Engineer: The target is a GNAT family protein from Flavobacterium, possibly just one domain of it: YQGKGITSKLVSETLDFCFNTLKMNKVFICTSKINKASQQIALKHHFKQEGILRDEFKGGDGTLEDVVYFGLLKSEYYTHER

The starting binder is a nanobody, numbered sequentially rather than by an antibody scheme: QVQLVESGGGLVQAGGSLRLSCAASGSTSGILLIGWYRQAPGKQRELVAVIINGVKPVYADSVEGRSTISSDNAKNTVYLQLSSLKPEDTAVYYCNAQPFIGGRINLDYGYWGQGTQVTVSS

Backbone model:
Amino acid sequence: YQGKGITSKLVSETLDFCFNTLKMNKVFICTSKINKASQQIALKHHFKQEGILRDEFKGGDGTLEDVVYFGLLKSEYYTHER
Amino acid sequence: QVQLVESGGGLVQAGGSLRLSCAASGSTSGILLIGWYRQAPGKQRELVAVIINGVKPVYADSVEGRSTISSDNAKNTVYLQLSSLKPEDTAVYYCNAQPFIGGRINLDYGYWGQGTQVTVSS
């Protein structure tokens, strides 16, 4: 069973916490290559795609899935925080 | 490796209150986000409230001002207090926990409980 819980609002609040409270230098979002909706959430928040890891995760139907990794640097986050 | 057990659901009249509990067990140290989603019949599952790192709550607009999420780290339990309940709050409420390992948020994966029914009568 795959979680559907993270919305754009939750991603925004989590990024604020990670960068401003936890003082992290980089945050990743990862999601299945076939999950275009989740990929759009990452792009909306200005993440850059950094790679696709083949057969990285076993999906709900038992098949292996490619996972797309998106990264966001602290400097990039503050550039887009308007 | 994380198990989530919800409790506290039930039947309540409109205007009433309930407190939902989510007890977490297993390898809980890697969990950054834990909270509540709900699914009414024929609708998509939707966010209700999440607590970030045990300290920062995030609420859906539909429950803001009528809900409080909190955590008891000693008991590995997260609570959702719902008040001023409306018939449209009727749903199965699910606890969800999201791992945050190596600075990664995985949008496709998380741990889910089996759900607790909340029914609000008019």

Where do they meet?

Analyst: The binder's CDR2 lies against a target helix bearing Lys9, Leu10, Glu13, Asp16 and Phe17. Its CDR3 pairs backbone to backbone with the target strand at Phe28 and Cys30, then reaches the target's Thr31, Ser32 and Phe57. These structures and all the outcomes are computed, and nothing is measured.

Engineer: Every swap is in the binder, made on the running best. Would Leu33 to Thr, in CDR1, strengthen the grip?

Analyst: No, predicted binding stays roughly where it was. Leu33 only grazes the target's Leu10 and Thr14, and the smaller threonine makes no lasting contact, so there is probably little to lose. The starting design remains the running best.

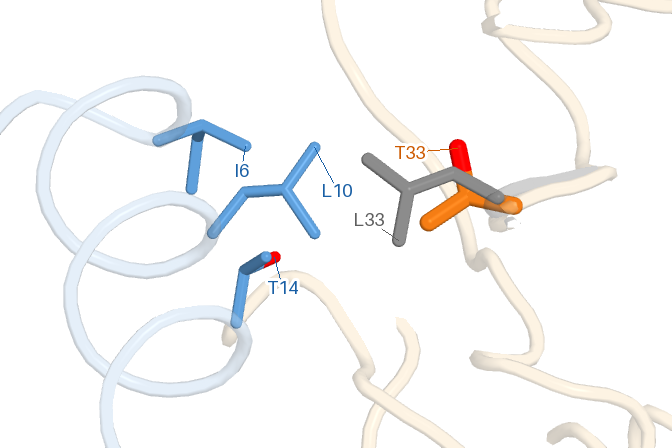
Leu33 to Thr near the target's Ile6, Leu10 and Thr14, with the old side chain gray, the new one orange and target residues blue. In every panel, a dashed line is a polar contact in that particular model; the text counts only contacts that most of the models share.

Engineer: Does Leu32 to Ile with Val50 to Leu hurt binding?

Analyst: Yes, it is predicted to hurt. In CDR1, Ile32 gives up leucine's faint touch on the target's Thr14 and Cys18. In CDR2, Leu50 meets the target's Leu10 just as valine does. Both swaps stay hydrophobic but alter branching, so shape may be the problem. Neither is kept.

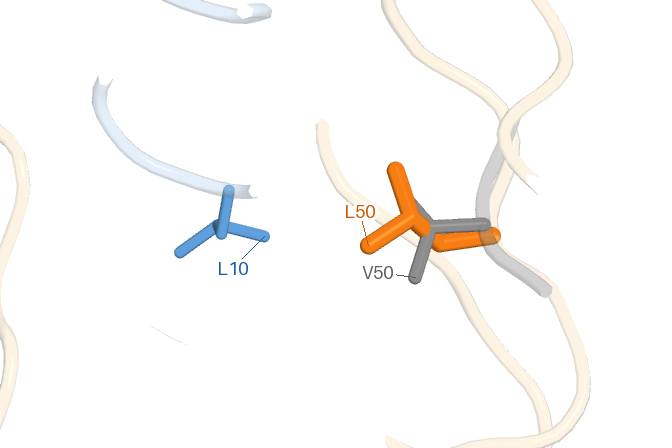
Val50 to Leu beside the target's Leu10.

Engineer: Would the Gly110 to Gln design bind better or worse than the running best?

Analyst: Better, by prediction, and it becomes the running best. Neither residue at this CDR3 position holds the target. Elsewhere, the binder's Leu33 settles against target Leu10, while its Val58 leaves target Lys9. Glutamine may restrain a loop that glycine leaves flexible, but the contacts don't establish that.

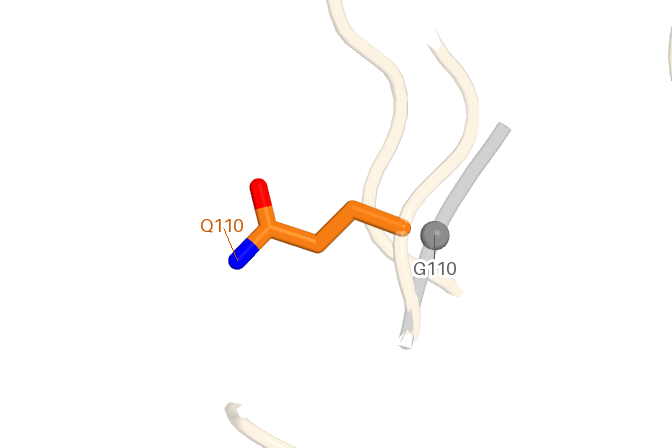
Gly110 to Gln, with no target residue close enough to be drawn.

Engineer: Verdict on Ile52 to Lys with Tyr59 to Asp, both in CDR2?

Analyst: Strongly detrimental in the prediction, so both are dropped. Ile52 rests against the target's Glu13 and Phe17, whereas lysine keeps only Phe17 and forms no salt bridge. Position 59 loses its backbone hydrogen bond to target Lys9, and the binder shifts. Putting charge against the helix may be costly, though this design can't separate the swaps.

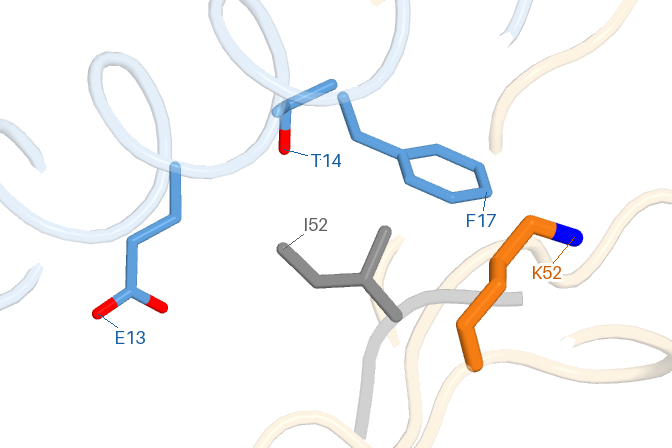
Ile52 to Lys near the target's Glu13, Thr14 and Phe17.

Engineer: Does Lys56 to Arg with Asp108 to Glu make this a weaker binder?

Analyst: No, a stronger one is predicted, and both carry forward. In CDR2, Arg56 keeps lysine's salt bridges to the target's Glu13 and Asp16 and its contact with Phe17, adding a hydrogen bond to Thr21. In CDR3, Glu108 retains hydrogen bonds to the target's Thr31 and Ser32 backbone, gives up Asn35 and reaches Phe57. The binder's Glu64 also pairs with target Lys9. Longer reach may help at either position.

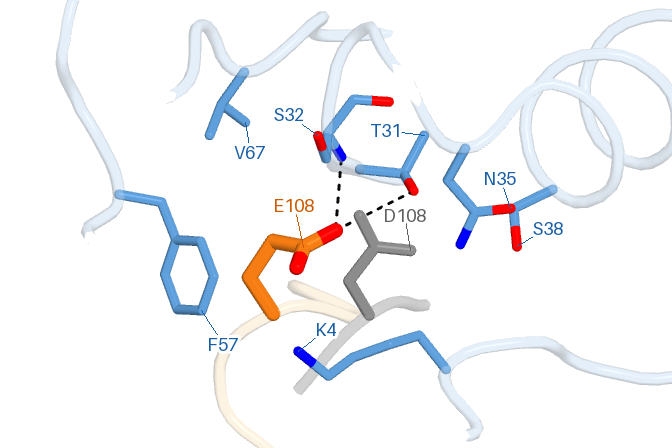
Asp108 to Glu among target residues including Thr31, Ser32, Asn35 and Phe57.

Engineer: Which direction does affinity move with Leu107 to His, in CDR3?

Analyst: Downward, as modelled, so leucine stays. Its side chain lies against the target's Ile6 and Thr31. Histidine instead meets the target's Ile29 and hydrogen-bonds to Ser38, while the backbone bond to Cys30 survives. The new polar bond apparently doesn't repay the loss of leucine's hydrophobic fit.

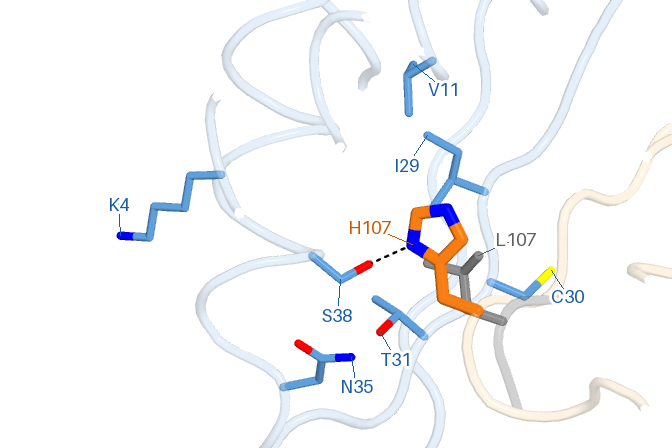
Leu107 to His near the target's Ile29, Cys30, Thr31 and Ser38.

Engineer: Would Leu33 to Lys strengthen the grip?

Analyst: No, the predicted grip weakens, and the swap is discarded. Lysine still touches the target's Leu10, but brings a charge to a greasy spot with no acidic partner. Since threonine is tolerated here, charge seems a likelier cause than the removal of leucine.

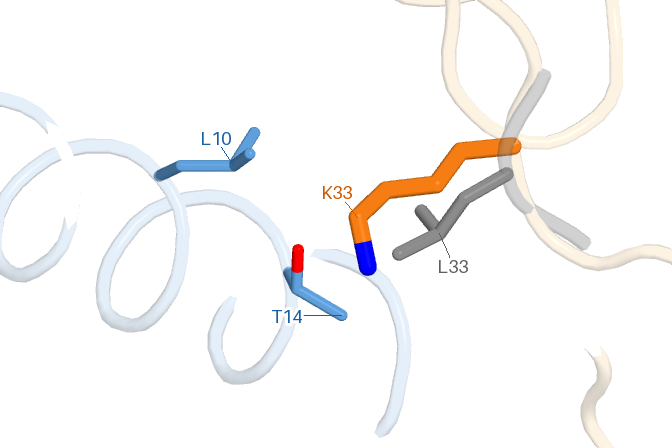
Leu33 to Lys beside the target's Leu10 and Thr14.

Engineer: Does Val58 to Ile, in CDR2, hurt binding?

Analyst: Yes, it hurts in the model, so valine stays. Val58 nestles among the target's Lys9, Leu10 and Glu13, while isoleucine keeps only Glu13. The salt bridge from binder Glu64 to target Lys9 also goes. A larger side chain with fewer neighbours suggests a space too tight for the extra carbon.

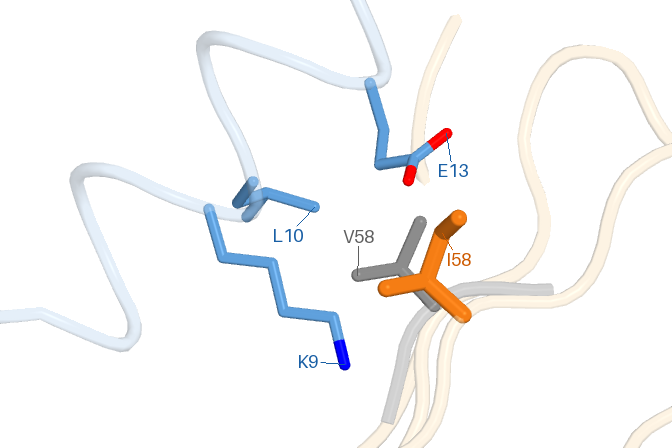
Val58 to Ile against the target's Lys9, Leu10 and Glu13.

Engineer: Would Leu32 to Thr with Glu108 to Arg bind better or worse than the running best?

Analyst: Far worse, by prediction, and neither is kept. Arg108 replaces the repulsion from target Glu65 with a salt bridge, but loses the hydrogen bonds to the target's Thr31 and Ser32. Thr32 also gives up leucine's light contacts around the target's Phe17 and Cys18. Either loss could matter, and the favourable charge pair doesn't rescue the design.

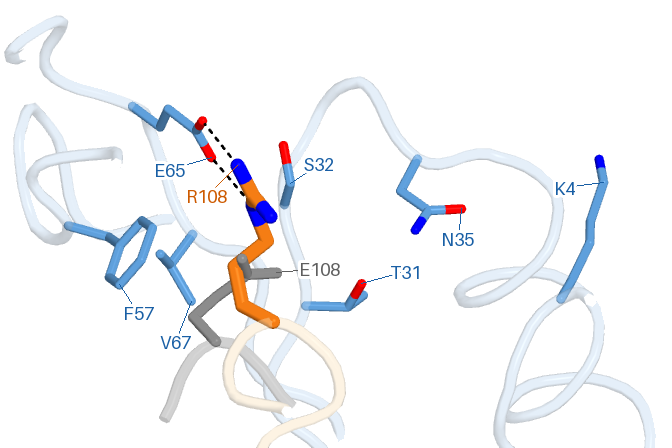
Glu108 to Arg near the target's Thr31, Ser32, Phe57 and Glu65.

Engineer: Verdict on Tyr59 to Gly with Glu108 to Ala?

Analyst: Predicted to be detrimental, so the running best stands. Gly59 keeps the backbone hydrogen bond to target Lys9. Ala108 still touches the target's Phe57 but cannot hydrogen-bond to Thr31 or Ser32. The missing carboxylate is a plausible cause, though glycine could also loosen CDR2.

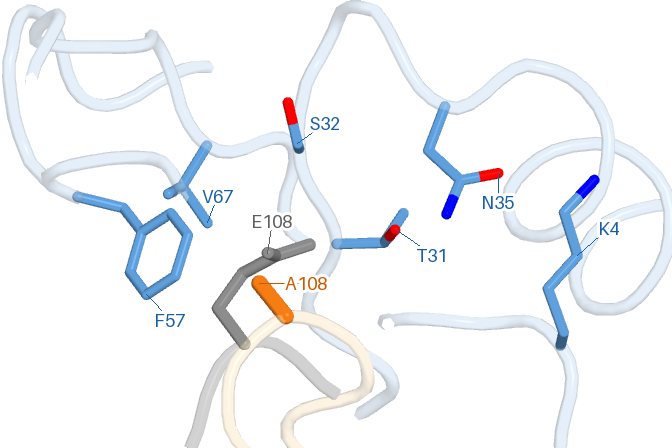
Glu108 to Ala near the target's Thr31, Ser32 and Phe57.

Engineer: Does Ile52 to Phe with Tyr109 to Leu make this a weaker binder?

Analyst: Yes, weaker as computed, and both are dropped. Phe52 adds the target's Thr14 to Glu13 and Phe17, but the binder's Val58 loses target Lys9 and Leu10. In CDR3, Leu109 loses tyrosine's contact with target Phe57. Crowding at the helix or the lost aromatic pairing could be responsible.

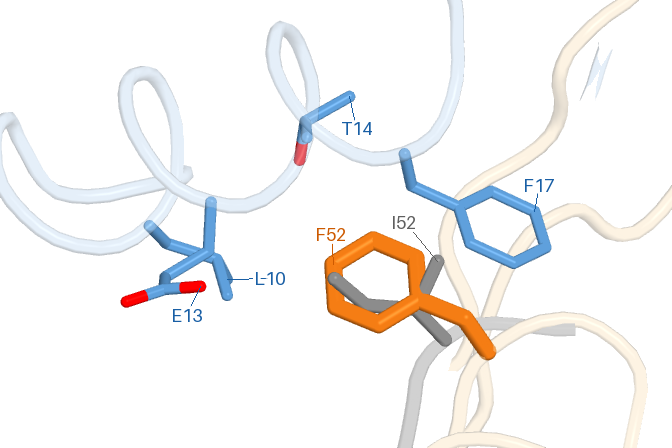
Ile52 to Phe near the target's Leu10, Glu13, Thr14 and Phe17.

Engineer: Which direction does affinity move with Asn53 to Ile and Val58 to Asp, both in CDR2?

Analyst: Sharply downward in the prediction, so neither stays. Ile53 loses asparagine's contact with target Phe17, and Asp58 loses all of valine's contacts. The binder shifts, breaking the salt bridge from its Arg56 to target Glu13. An acid would suit valine's spot poorly, between the target's greasy Leu10 and acidic Glu13, although the swap isn't isolated.

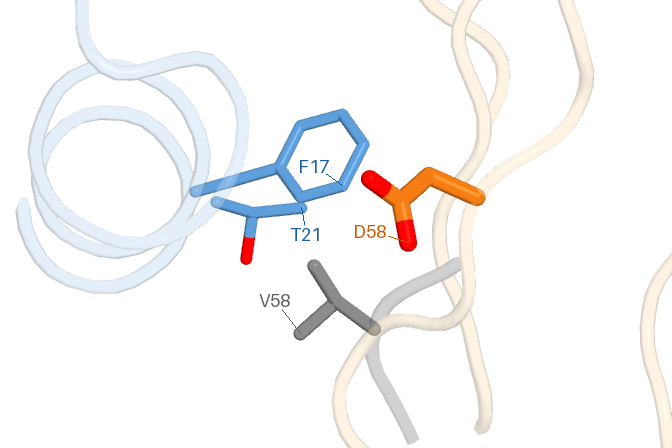
Val58 to Asp, with the old binder laid onto the new pose and the target's Phe17 and Thr21 drawn.

Engineer: Would Leu33 to Tyr with Phe100 to Met strengthen the grip?

Analyst: Yes, predicted binding strengthens, making this the running best. Tyr33 keeps the contact with target Leu10 and carries no charge. In CDR3, Met100 keeps the target's Cys18 and Met24 but lets go of Val27. Flexible methionine may fit that hydrophobic patch more comfortably, but no new contact explains the gain, and neither swap can take sole credit.

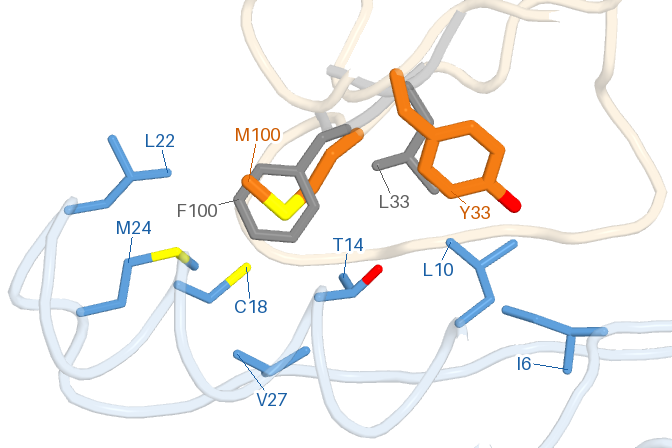
Phe100 to Met and Leu33 to Tyr, with target residues including Leu10, Cys18, Met24 and Val27.

Engineer: Does Asn53 to Gly hurt binding?

Analyst: No, predicted binding is essentially unchanged, and asparagine stays. Glycine only brushes the target's Phe17, but the binder's Leu32 now rests against that ring. The asparagine side chain seems dispensable, perhaps because other residues cover the same surface.

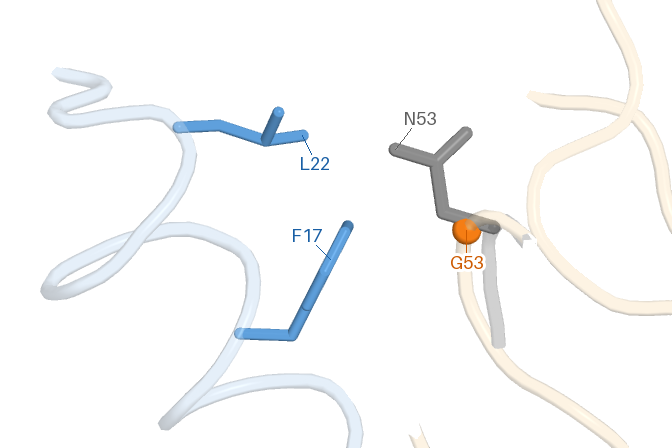
Asn53 to Gly near the target's Phe17 and Leu22.

Engineer: Would the Arg56 to Leu design bind better or worse than the running best?

Analyst: Neither; it is predicted to be about the same, so arginine remains. Leucine forfeits the salt bridges to the target's Glu13 and Asp16 but keeps contact with Phe17. Those bridges may contribute little net strength, or leucine's hydrophobic surface may make up for them.

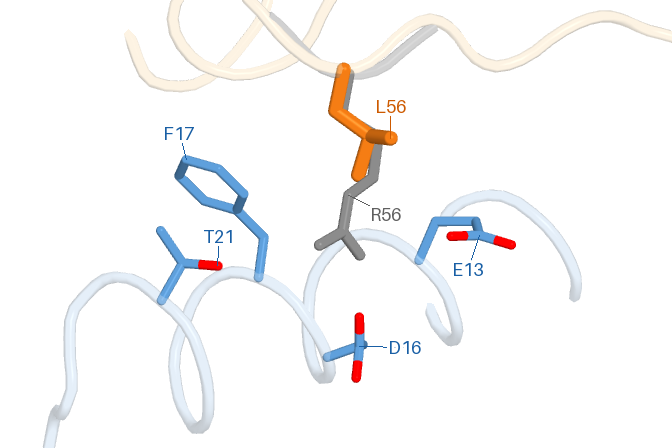
Arg56 to Leu near the target's Glu13, Asp16, Phe17 and Thr21.

Engineer: Verdict on Val55 to Glu with Glu108 to Asp?

Analyst: Detrimental, the prediction says, and both are discarded. In CDR2, Glu55 still touches the target's Phe17, but brings negative charge toward an already acidic helix. Asp108 regains the hydrogen bond to target Asn35 and loses Phe57. Either the added charge or the shorter reach could explain the decline.

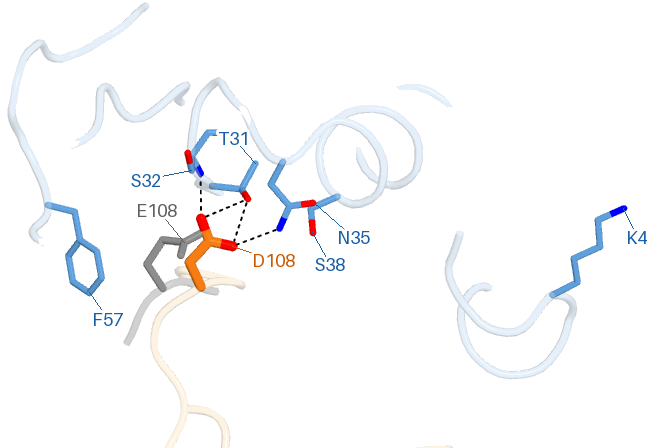
Glu108 to Asp near the target's Thr31, Ser32, Asn35 and Phe57.

Engineer: Does Leu32 to Phe with Ile105 to Thr make this a weaker binder?

Analyst: Yes, far weaker by prediction, and neither carries forward. No reliable binding arrangement emerges, so the new contacts can't be read. In the running best, CDR3's Ile105 touches the target's Val27 and makes backbone bonds to Phe28 and Cys30, while Leu32 skims the target's Thr14 and Cys18. Polar threonine might undermine the strand pairing, or phenylalanine might crowd the helix.

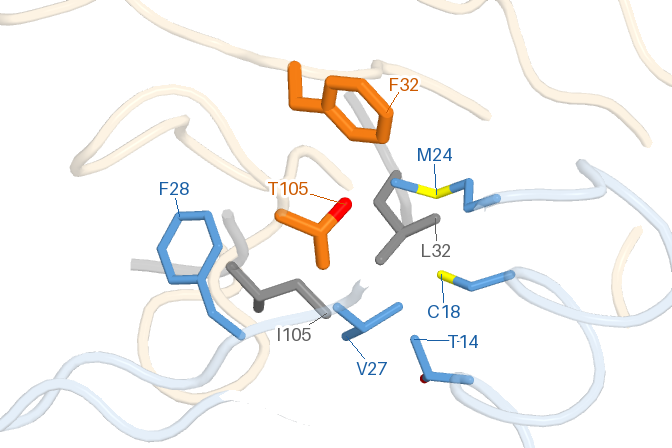
Ile105 to Thr and Leu32 to Phe, with the target's Thr14, Cys18, Met24, Val27 and Phe28.

Engineer: Which direction does affinity move with Tyr59 to Asp alone?

Analyst: Nowhere; predicted affinity stays put, and tyrosine is retained. The backbone hydrogen bond to target Lys9 survives, although the binder's Glu64 loses its salt bridge there. This points to Ile52 to Lys as the likelier trouble in the earlier pair, with the caveat that the running best has since changed.

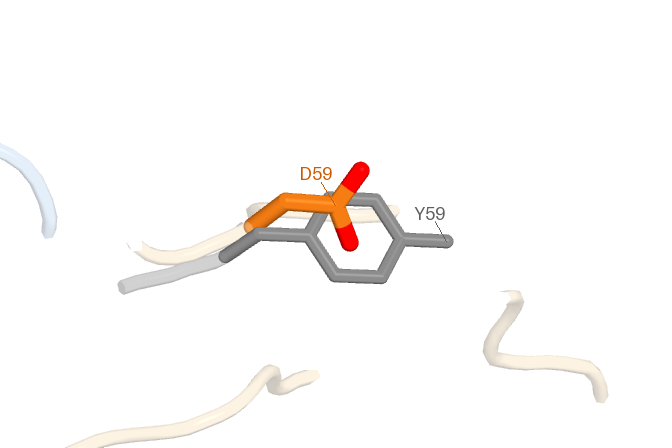
Tyr59 to Asp, with no target residue near enough to be drawn.

Engineer: Would Arg56 to Lys with Asn106 to His strengthen the grip?

Analyst: No, modelled binding stays roughly level, so neither is adopted. Lys56 keeps the target's Glu13, Asp16 and Phe17 and adds a hydrogen bond to the Glu13 backbone. In CDR3, His106 keeps target Cys30 and gains a hydrogen bond to target Tyr69. The extra bonds bring no evident benefit.

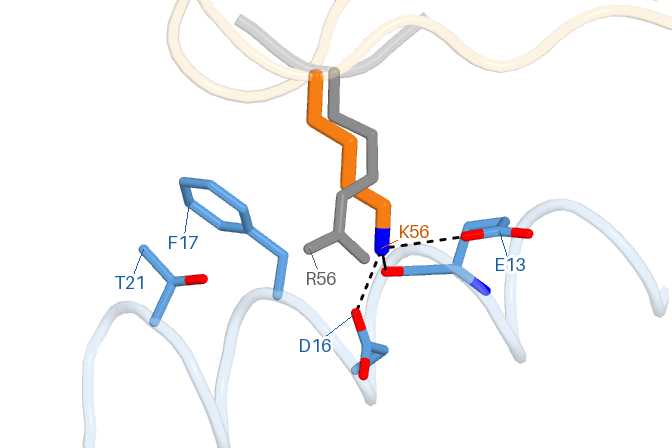
Arg56 to Lys near the target's Glu13, Asp16, Phe17 and Thr21.

Engineer: Which design is best overall?

Analyst: The one combining Gly110 to Gln, Lys56 to Arg, Asp108 to Glu, Leu33 to Tyr and Phe100 to Met. It is predicted to bind far better than the start, with a confidently modelled interface: QVQLVESGGGLVQAGGSLRLSCAASGSTSGILYIGWYRQAPGKQRELVAVIINGVRPVYADSVEGRSTISSDNAKNTVYLQLSSLKPEDTAVYYCNAQPMIGGRINLEYQYWGQGTQVTVSS

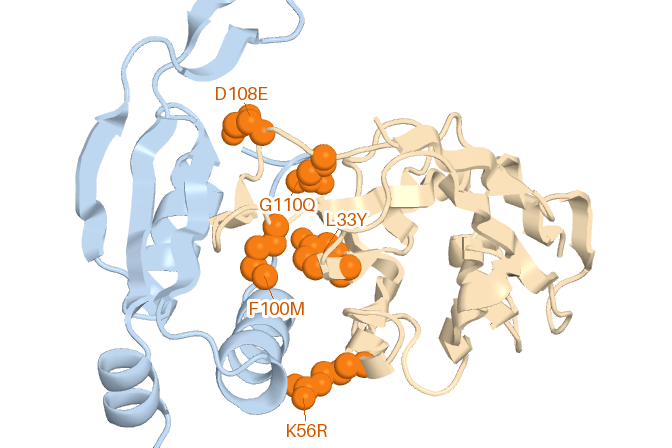
The final complex, with the target pale blue, the binder pale orange and side chains that differ from the start as orange spheres.

Engineer: What does this target want from a binder?

Analyst: Along the target helix, the predictions favor snug hydrophobic side chains: the binder's Val58 against target Lys9, Leu10 and Glu13, and its Ile52 against target Glu13 and Phe17. Binder position 33 prefers an uncharged residue, with tyrosine doing well alongside Met100. Positions 53, 56 and 59 are more forgiving.

Along the target strand, they favor backbone pairing through binder residues 103, 105 and 107, with hydrophobic Ile105 and Leu107. The binder's Glu108 supplies hydrogen bonds to target Thr31 and Ser32, and joins Tyr109 against target Phe57. Glutamine beats glycine at binder position 110 without any lasting contact.

They disfavor lysine at binder position 33, extra bulk at 58 and histidine at 107. From paired swaps, and so less certainly, they also argue against charge at 52, 55 or 58, replacing Leu32 and removing the acid at 108. A new salt bridge or hydrogen bond is no reason to give up a good existing fit.